# Reshaping a nanobody against a winged helix-turn-helix protein

The target was a winged helix-turn-helix domain-containing protein from Eubacteriales.

Target sequence: MFGPLILYPERRSAVLNNTPLSLTPTEFDFLTYLVEHQDRAVSRDELLKNLWQYNWQADTRAADDLVKRLRRKLRECKSSVRIETVWGFGFRLEKESVS

Starting nanobody, numbered sequentially along the chain: QVQLVESGGGLVQPGGSLRLSCAASGSISSPYVMGWYRQAPGKQRELVAHIGIYGSTNYADSVKGRFTISRDNAKNTVYLQMNSLKPEDTAVYYCNEERVIVFGPDGSYEESPDSWGQGTQVTVSS

Backbone model:
Amino acid sequence: MFGPLILYPERRSAVLNNTPLSLTPTEFDFLTYLVEHQDRAVSRDELLKNLWQYNWQADTRAADDLVKRLRRKLRECKSSVRIETVWGFGFRLEKESVS
Amino acid sequence: QVQLVESGGGLVQPGGSLRLSCAASGSISSPYVMGWYRQAPGKQRELVAHIGIYGSTNYADSVKGRFTISRDNAKNTVYLQMNSLKPEDTAVYYCNEERVIVFGPDGSYEESPDSWGQGTQVTVSS
């Protein structure tokens, strides 16, 4: 059985399945933002504004590259939590069904 | 609402011992991070000890070997055993629960707020 994803915002650290998840500060902030808004999809513009203050807006590849790295780290820890691309919009958290 | 209540402070002679307690109400389930901080008059609040979700501990260098943090999850209480007390340990001691976000495998979401107690005075004097 998989354990929860636990986030410690003050220390920018995360634990998944009782194992520390090695994240850069930006990866942590991105994951935390999605978790805090887990009830909806979050647009790329909203993420860029809140995480990079639009300083990198001209190149949306930064967000996509970060998601790619974060997805890999989640897979390596056998996460039940996945980041879903909402085509043409942005990203959201999706959980795997326990069936 | 989450509340933290410290107890166990007091006046003690150098070399003495005290045991501080911090009882939490309304905290999220088992996985939480609790810590003890202290603030002497005219100084900034500093970390003394904290205990992580799986029982790992961390101590300020000034208290290593003398203080021990522990937790009783059944009572939602964190303890600070203070031995070999020195006048330099004189301060108001505060309990803290860090903000924690828990996202479960079933998609459940739970969040504890960052919380502080009112403090308990520890005075070490001859």

All structures and binding effects here were predictions from computer-generated interfaces, not measurements.

## The CDR3 loop and the target's K95, V35 and E10

After G107→L in CDR3, the binder was predicted to hold the target more tightly than the starting design did. Glycine had only grazed target Q38 and K95, whereas leucine packed against E94 and K95, and binder D106 gained a salt bridge to K95. Long charged side chains have greasy stems, which probably suited leucine. This design became the reference.

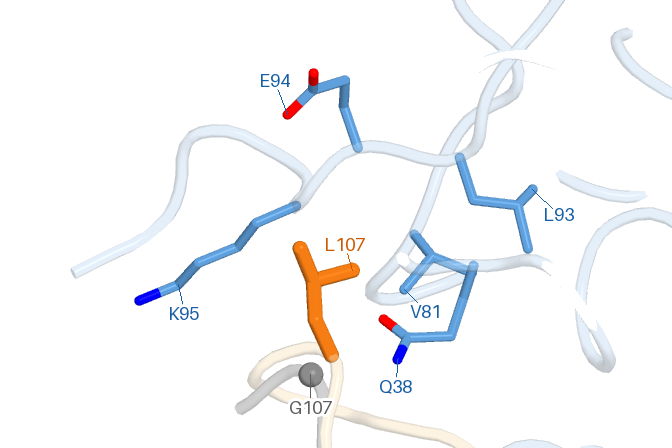
Binder G107→L near target E94 and K95, with the old side chain gray, the new one orange and target residues blue. These views use one predicted model apiece and draw its polar contacts as dashes; the description keeps to bonds found in a majority of the models.

In the second round, Y109→R greatly impaired predicted binding. Both side chains packed against target V35, but the binder lost D106's salt bridge and I53's packing on target Y8, while gaining packing elsewhere. Arginine may have given up an aromatic surface without finding a polar partner here.

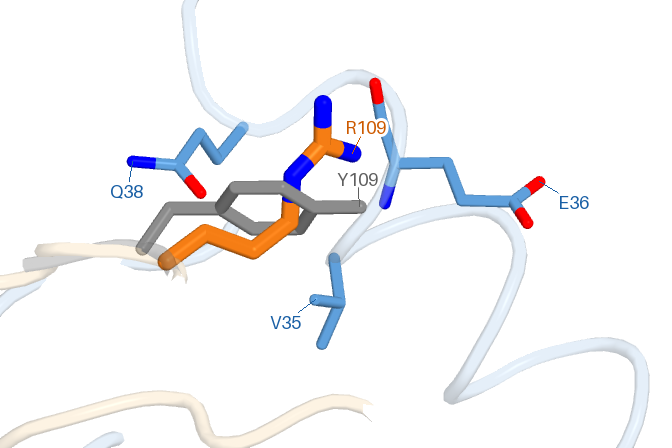
Binder Y109→R beside target V35, E36 and Q38.

The modelled complex bearing D114→T was likely tighter than the reference. Aspartate had no stable contact, and threonine only brushed target E10, while binder S29 gained packing on target I6. D114 had been near E10 in the starting model, so removing a repulsive charge may have helped. The replacement was kept.

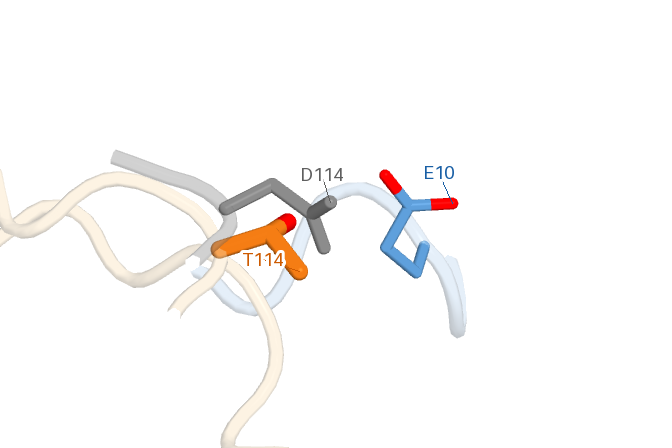
Binder D114→T near target E10.

## CDR1 and CDR3 along the target's P4 to P9

With S30→K/P31→A/D106→N, the binder was expected to hold on more loosely than the reference. Position 30 lost its light touch on target I6, and position 31 its backbone hydrogen bond to target Y8. Neutral N106 still lay against target K95 but could not form the salt bridge. Any of these losses could have mattered.

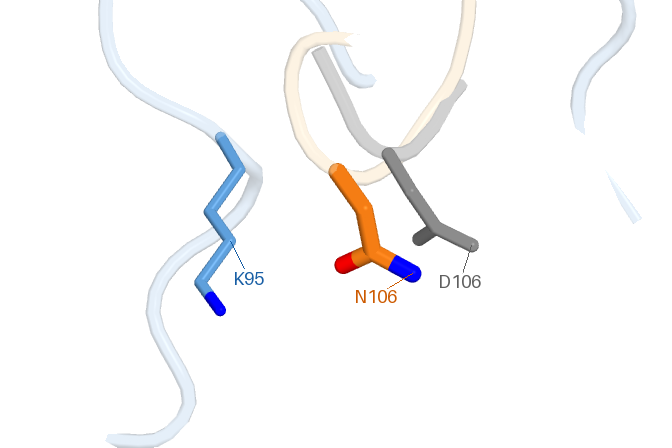
Binder D106→N beside target K95.

Next, S30→T/I101→P/P105→V sharply reduced predicted binding, and no reliable bound structure emerged. Binder I101 had packed on target L7 and P9 and paired with L7 through a backbone hydrogen bond. Proline lacks the amide hydrogen used in such strand pairing, making it a suspect, although the lightly contacting S30 and P105 changed too.

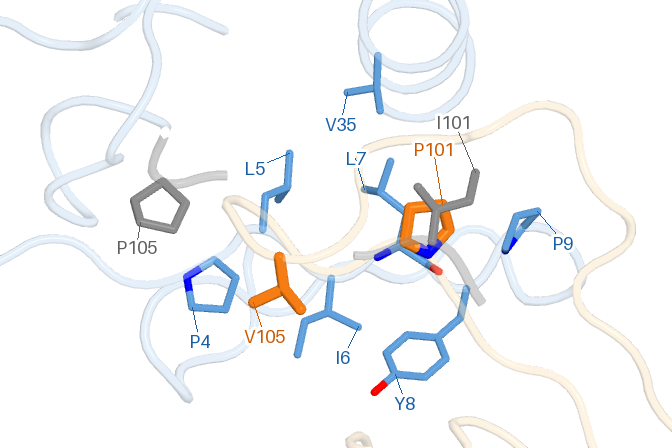
Binder I101→P/P105→V overlaid on the reference pose, along target P4 to P9 and V35.

The complex carrying S30→V/G104→Y/Y109→R was predicted to be tighter and became the reference. Valine packed on target I6 and tyrosine on target P4, both nonpolar surfaces that the smaller residues had only skimmed. R109 packed on target V35 and E36 and hydrogen-bonded to their backbones, which it had not done in the second round. Its value may depend on its surroundings, or the other two replacements may have outweighed its cost.

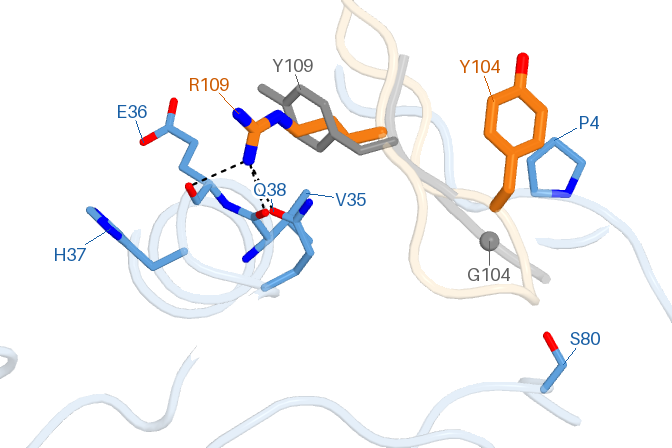
Binder G104→Y and Y109→R with target P4, V35, E36 and Q38.

After V100→H/I101→K, predicted binding was far weaker than the reference's, with no dependable placement of the binder. V100 had rested on target Y8, and I101 on target L7 and P9. More polar side chains probably fitted this hydrophobic stretch poorly, though this round could not separate their effects.

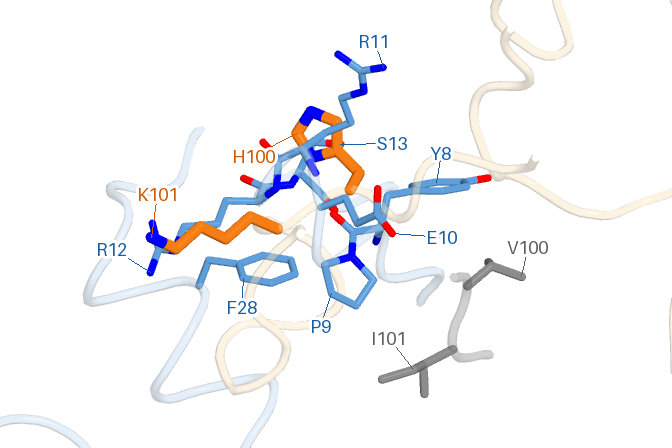
Binder V100→H/I101→K overlaid on the reference pose, near target Y8, P9 and E10.

On its own, P105→G badly impaired computed binding. Proline had packed on target F2, while glycine merely grazed F2 and K95. Binder L107 gained a backbone hydrogen bond to target Q38 but lost its packing on V81 and E94, and binder R109 lost its packing on target V35. Proline's rigid ring may have both supplied contact and held the loop in shape.

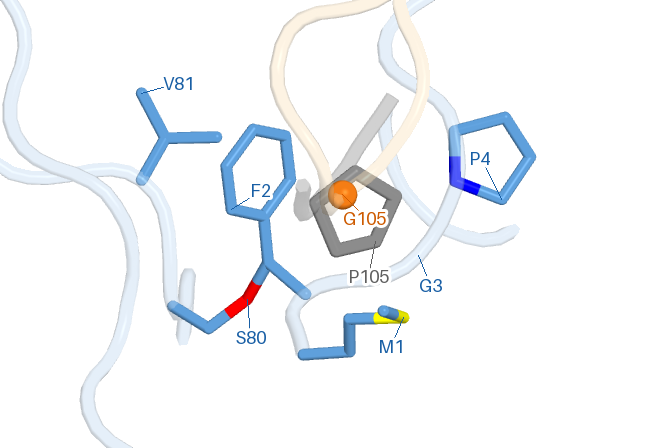
Binder P105→G near target F2, G3, P4 and S80.

## The target's P20, Y8 and the patch around V81

The complex with Y54→F/R99→S/F103→Q was expected to be much looser, and its arrangement could not be modelled with confidence. Binder Y54 had packed on target P20, and binder R99 had packed on P9 and formed a salt bridge with E36. Binder F103 had paired with the backbone of target L5 and nestled among L5, V35, Q38, V81 and L93. Losing the charge or that central ring seemed more drastic than losing a hydroxyl, but none was tested alone.

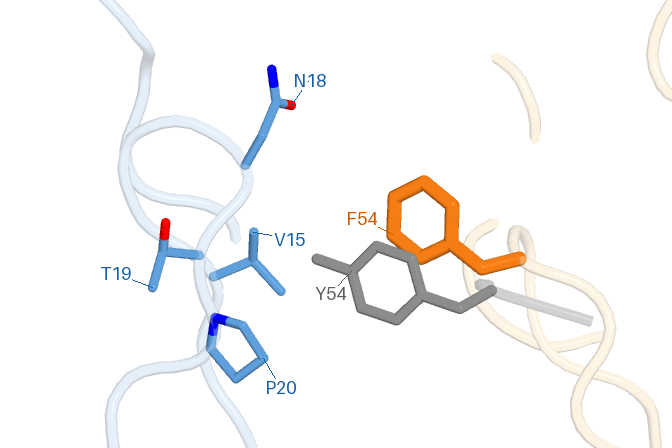
Binder Y54→F overlaid on the reference pose, near target V15, N18 and P20.

After Y54→W in CDR2, the binder was predicted to grip far more loosely than the reference. Tryptophan kept the packing on target P20 and added V15 and N18. The contacts did not explain the drop: touching more of the target was no guarantee of a better design.

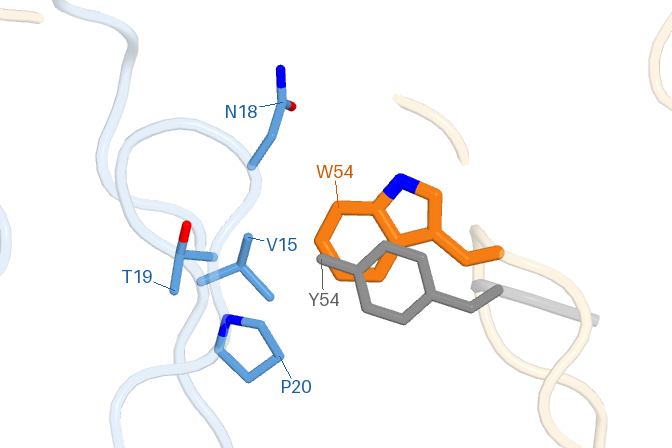
Binder Y54→W beside target V15, N18 and P20.

In CDR1, Y32→Q left predicted binding about where it was. Tyrosine had made no consistent contact and glutamine only brushed target Y8, suggesting a peripheral position. The reference kept its tyrosine.

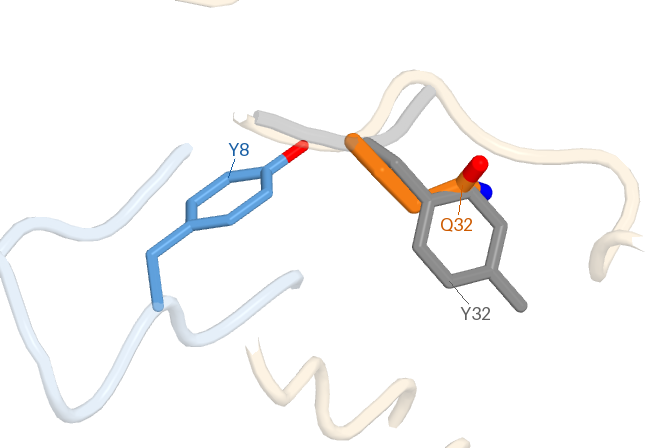
Binder Y32→Q near target Y8.

The modelled complex bearing M34→S/L107→M was likely tighter, and both replacements were carried forward. Position 34 had no lasting target contact before or after. M107 retained leucine's packing on target V81, E94 and K95, reached L93 as well, and made a backbone hydrogen bond to Q38. Binder R109 meanwhile lost its packing on target V35 and its hydrogen bond to the E36 backbone. Flexible methionine may have fitted the patch better, though an indirect effect of S34 remained possible.

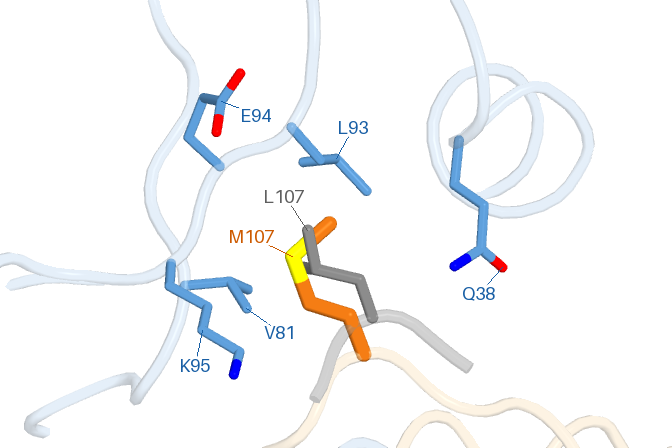
Binder L107→M among target Q38, V81, L93, E94 and K95.

## The CDR3 tip and its supporting strand

With P105→M/R109→N, the binder's predicted hold was much weaker than the reference's, and no trustworthy pose was found. P105 had packed on target F2, G3 and S80, while R109 had hydrogen-bonded to target Q38 and the V35 backbone. Methionine may have loosened the turn, and asparagine may have been too short to reach those partners.

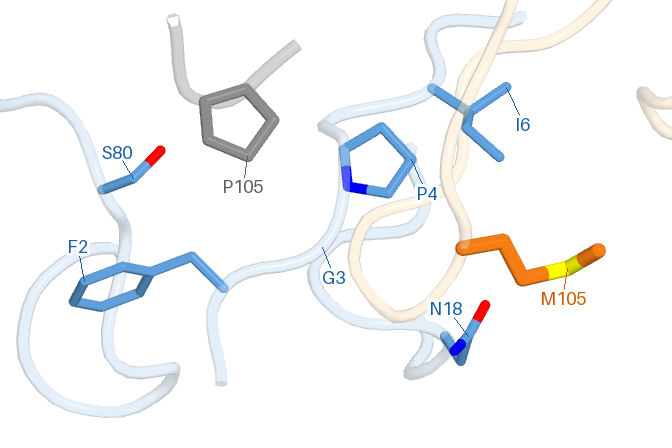
Binder P105→M overlaid on the reference pose, near target F2, G3, P4 and S80.

The pair F103→S/P105→Y also cut predicted binding severely and left the binder without a convincing position. Small, polar serine could hardly have filled phenylalanine's place among target L5, V35, V81 and L93. Proline's fit against target F2, G3 and S80 was put at risk at the same time.

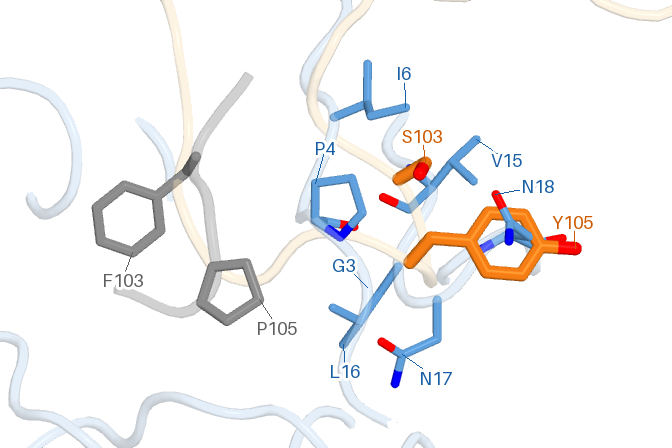
Binder F103→S/P105→Y overlaid on the reference pose, near target G3, P4 and I6.

The complex with I101→K alone was predicted to be far looser than the reference. Lysine preserved the backbone bond to target L7 and the packing on P9, but stopped packing on L7. It formed a salt bridge with target E36, while binder R99 lost its own bridge to E36 and binder R109 lost its hydrogen bond to target Q38. The new charge apparently displaced an existing partner at the cost of hydrophobic contact.

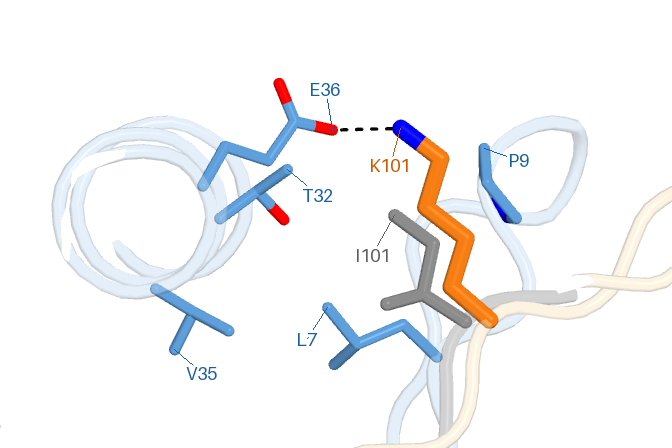
Binder I101→K among target L7, P9 and E36.

After P31→L/P105→Y, the binder was expected to hold on more loosely than the reference. L31 kept the backbone hydrogen bond to target Y8, while Y105 packed on target F2 but no longer on G3 or S80. Either lost proline could have been responsible. A bound pose survived with Y105 here, which pointed to F103→S as the likelier reason the earlier pair had none.

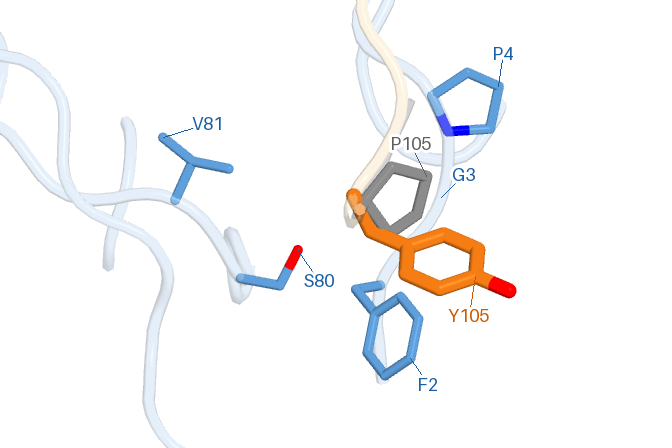
Binder P105→Y near target F2, G3 and S80.

## The whole interface

The best design was the one from the twelfth round, carrying S30→V/M34→S/G104→Y/G107→M/Y109→R/D114→T. It had a confidently modelled interface and was predicted to bind far better than the starting nanobody.

Final sequence: QVQLVESGGGLVQPGGSLRLSCAASGSISVPYVSGWYRQAPGKQRELVAHIGIYGSTNYADSVKGRFTISRDNAKNTVYLQMNSLKPEDTAVYYCNEERVIVFYPDMSREESPTSWGQGTQVTVSS

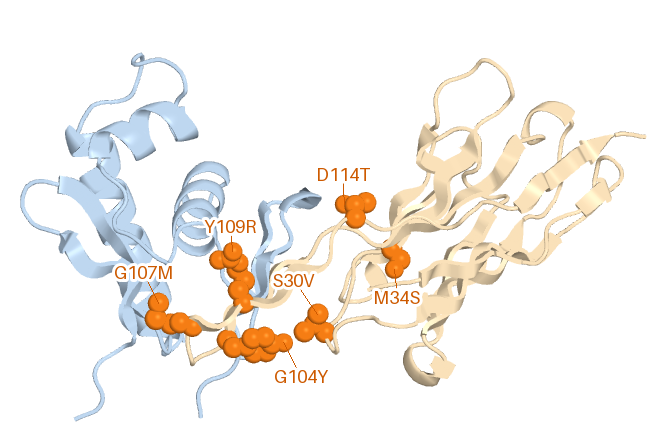
The final complex, with the target pale blue, the binder pale orange and side chains that differ from the start as orange spheres.

The predictions favored a CDR3 that paired with the target's L5 and L7 backbone through binder F103 and I101. They favored hydrophobic side chains along that stretch: V100 on target Y8, I101 on L7 and P9, V102 on P4 and I6, and F103's ring in the patch around V35, V81 and L93. Beyond it, they preferred proline at binder 105 and leucine or methionine at 107, against target E94 and K95. Binder V30 and Y104 added nonpolar contact, though their benefit was seen only as part of a group.

Around this core, the best model placed binder R99 against target E36, binder E98 against target R11, and binder R109 within hydrogen-bonding reach of target V35 and Q38, although arginine at 109 fared poorly when introduced alone. Neutral threonine was preferred to aspartate at binder 114, near target E10. The predictions argued against lysine at 101, glycine at 105 and tryptophan at 54, and, less directly, against proline within the paired strand or a polar residue in place of F103.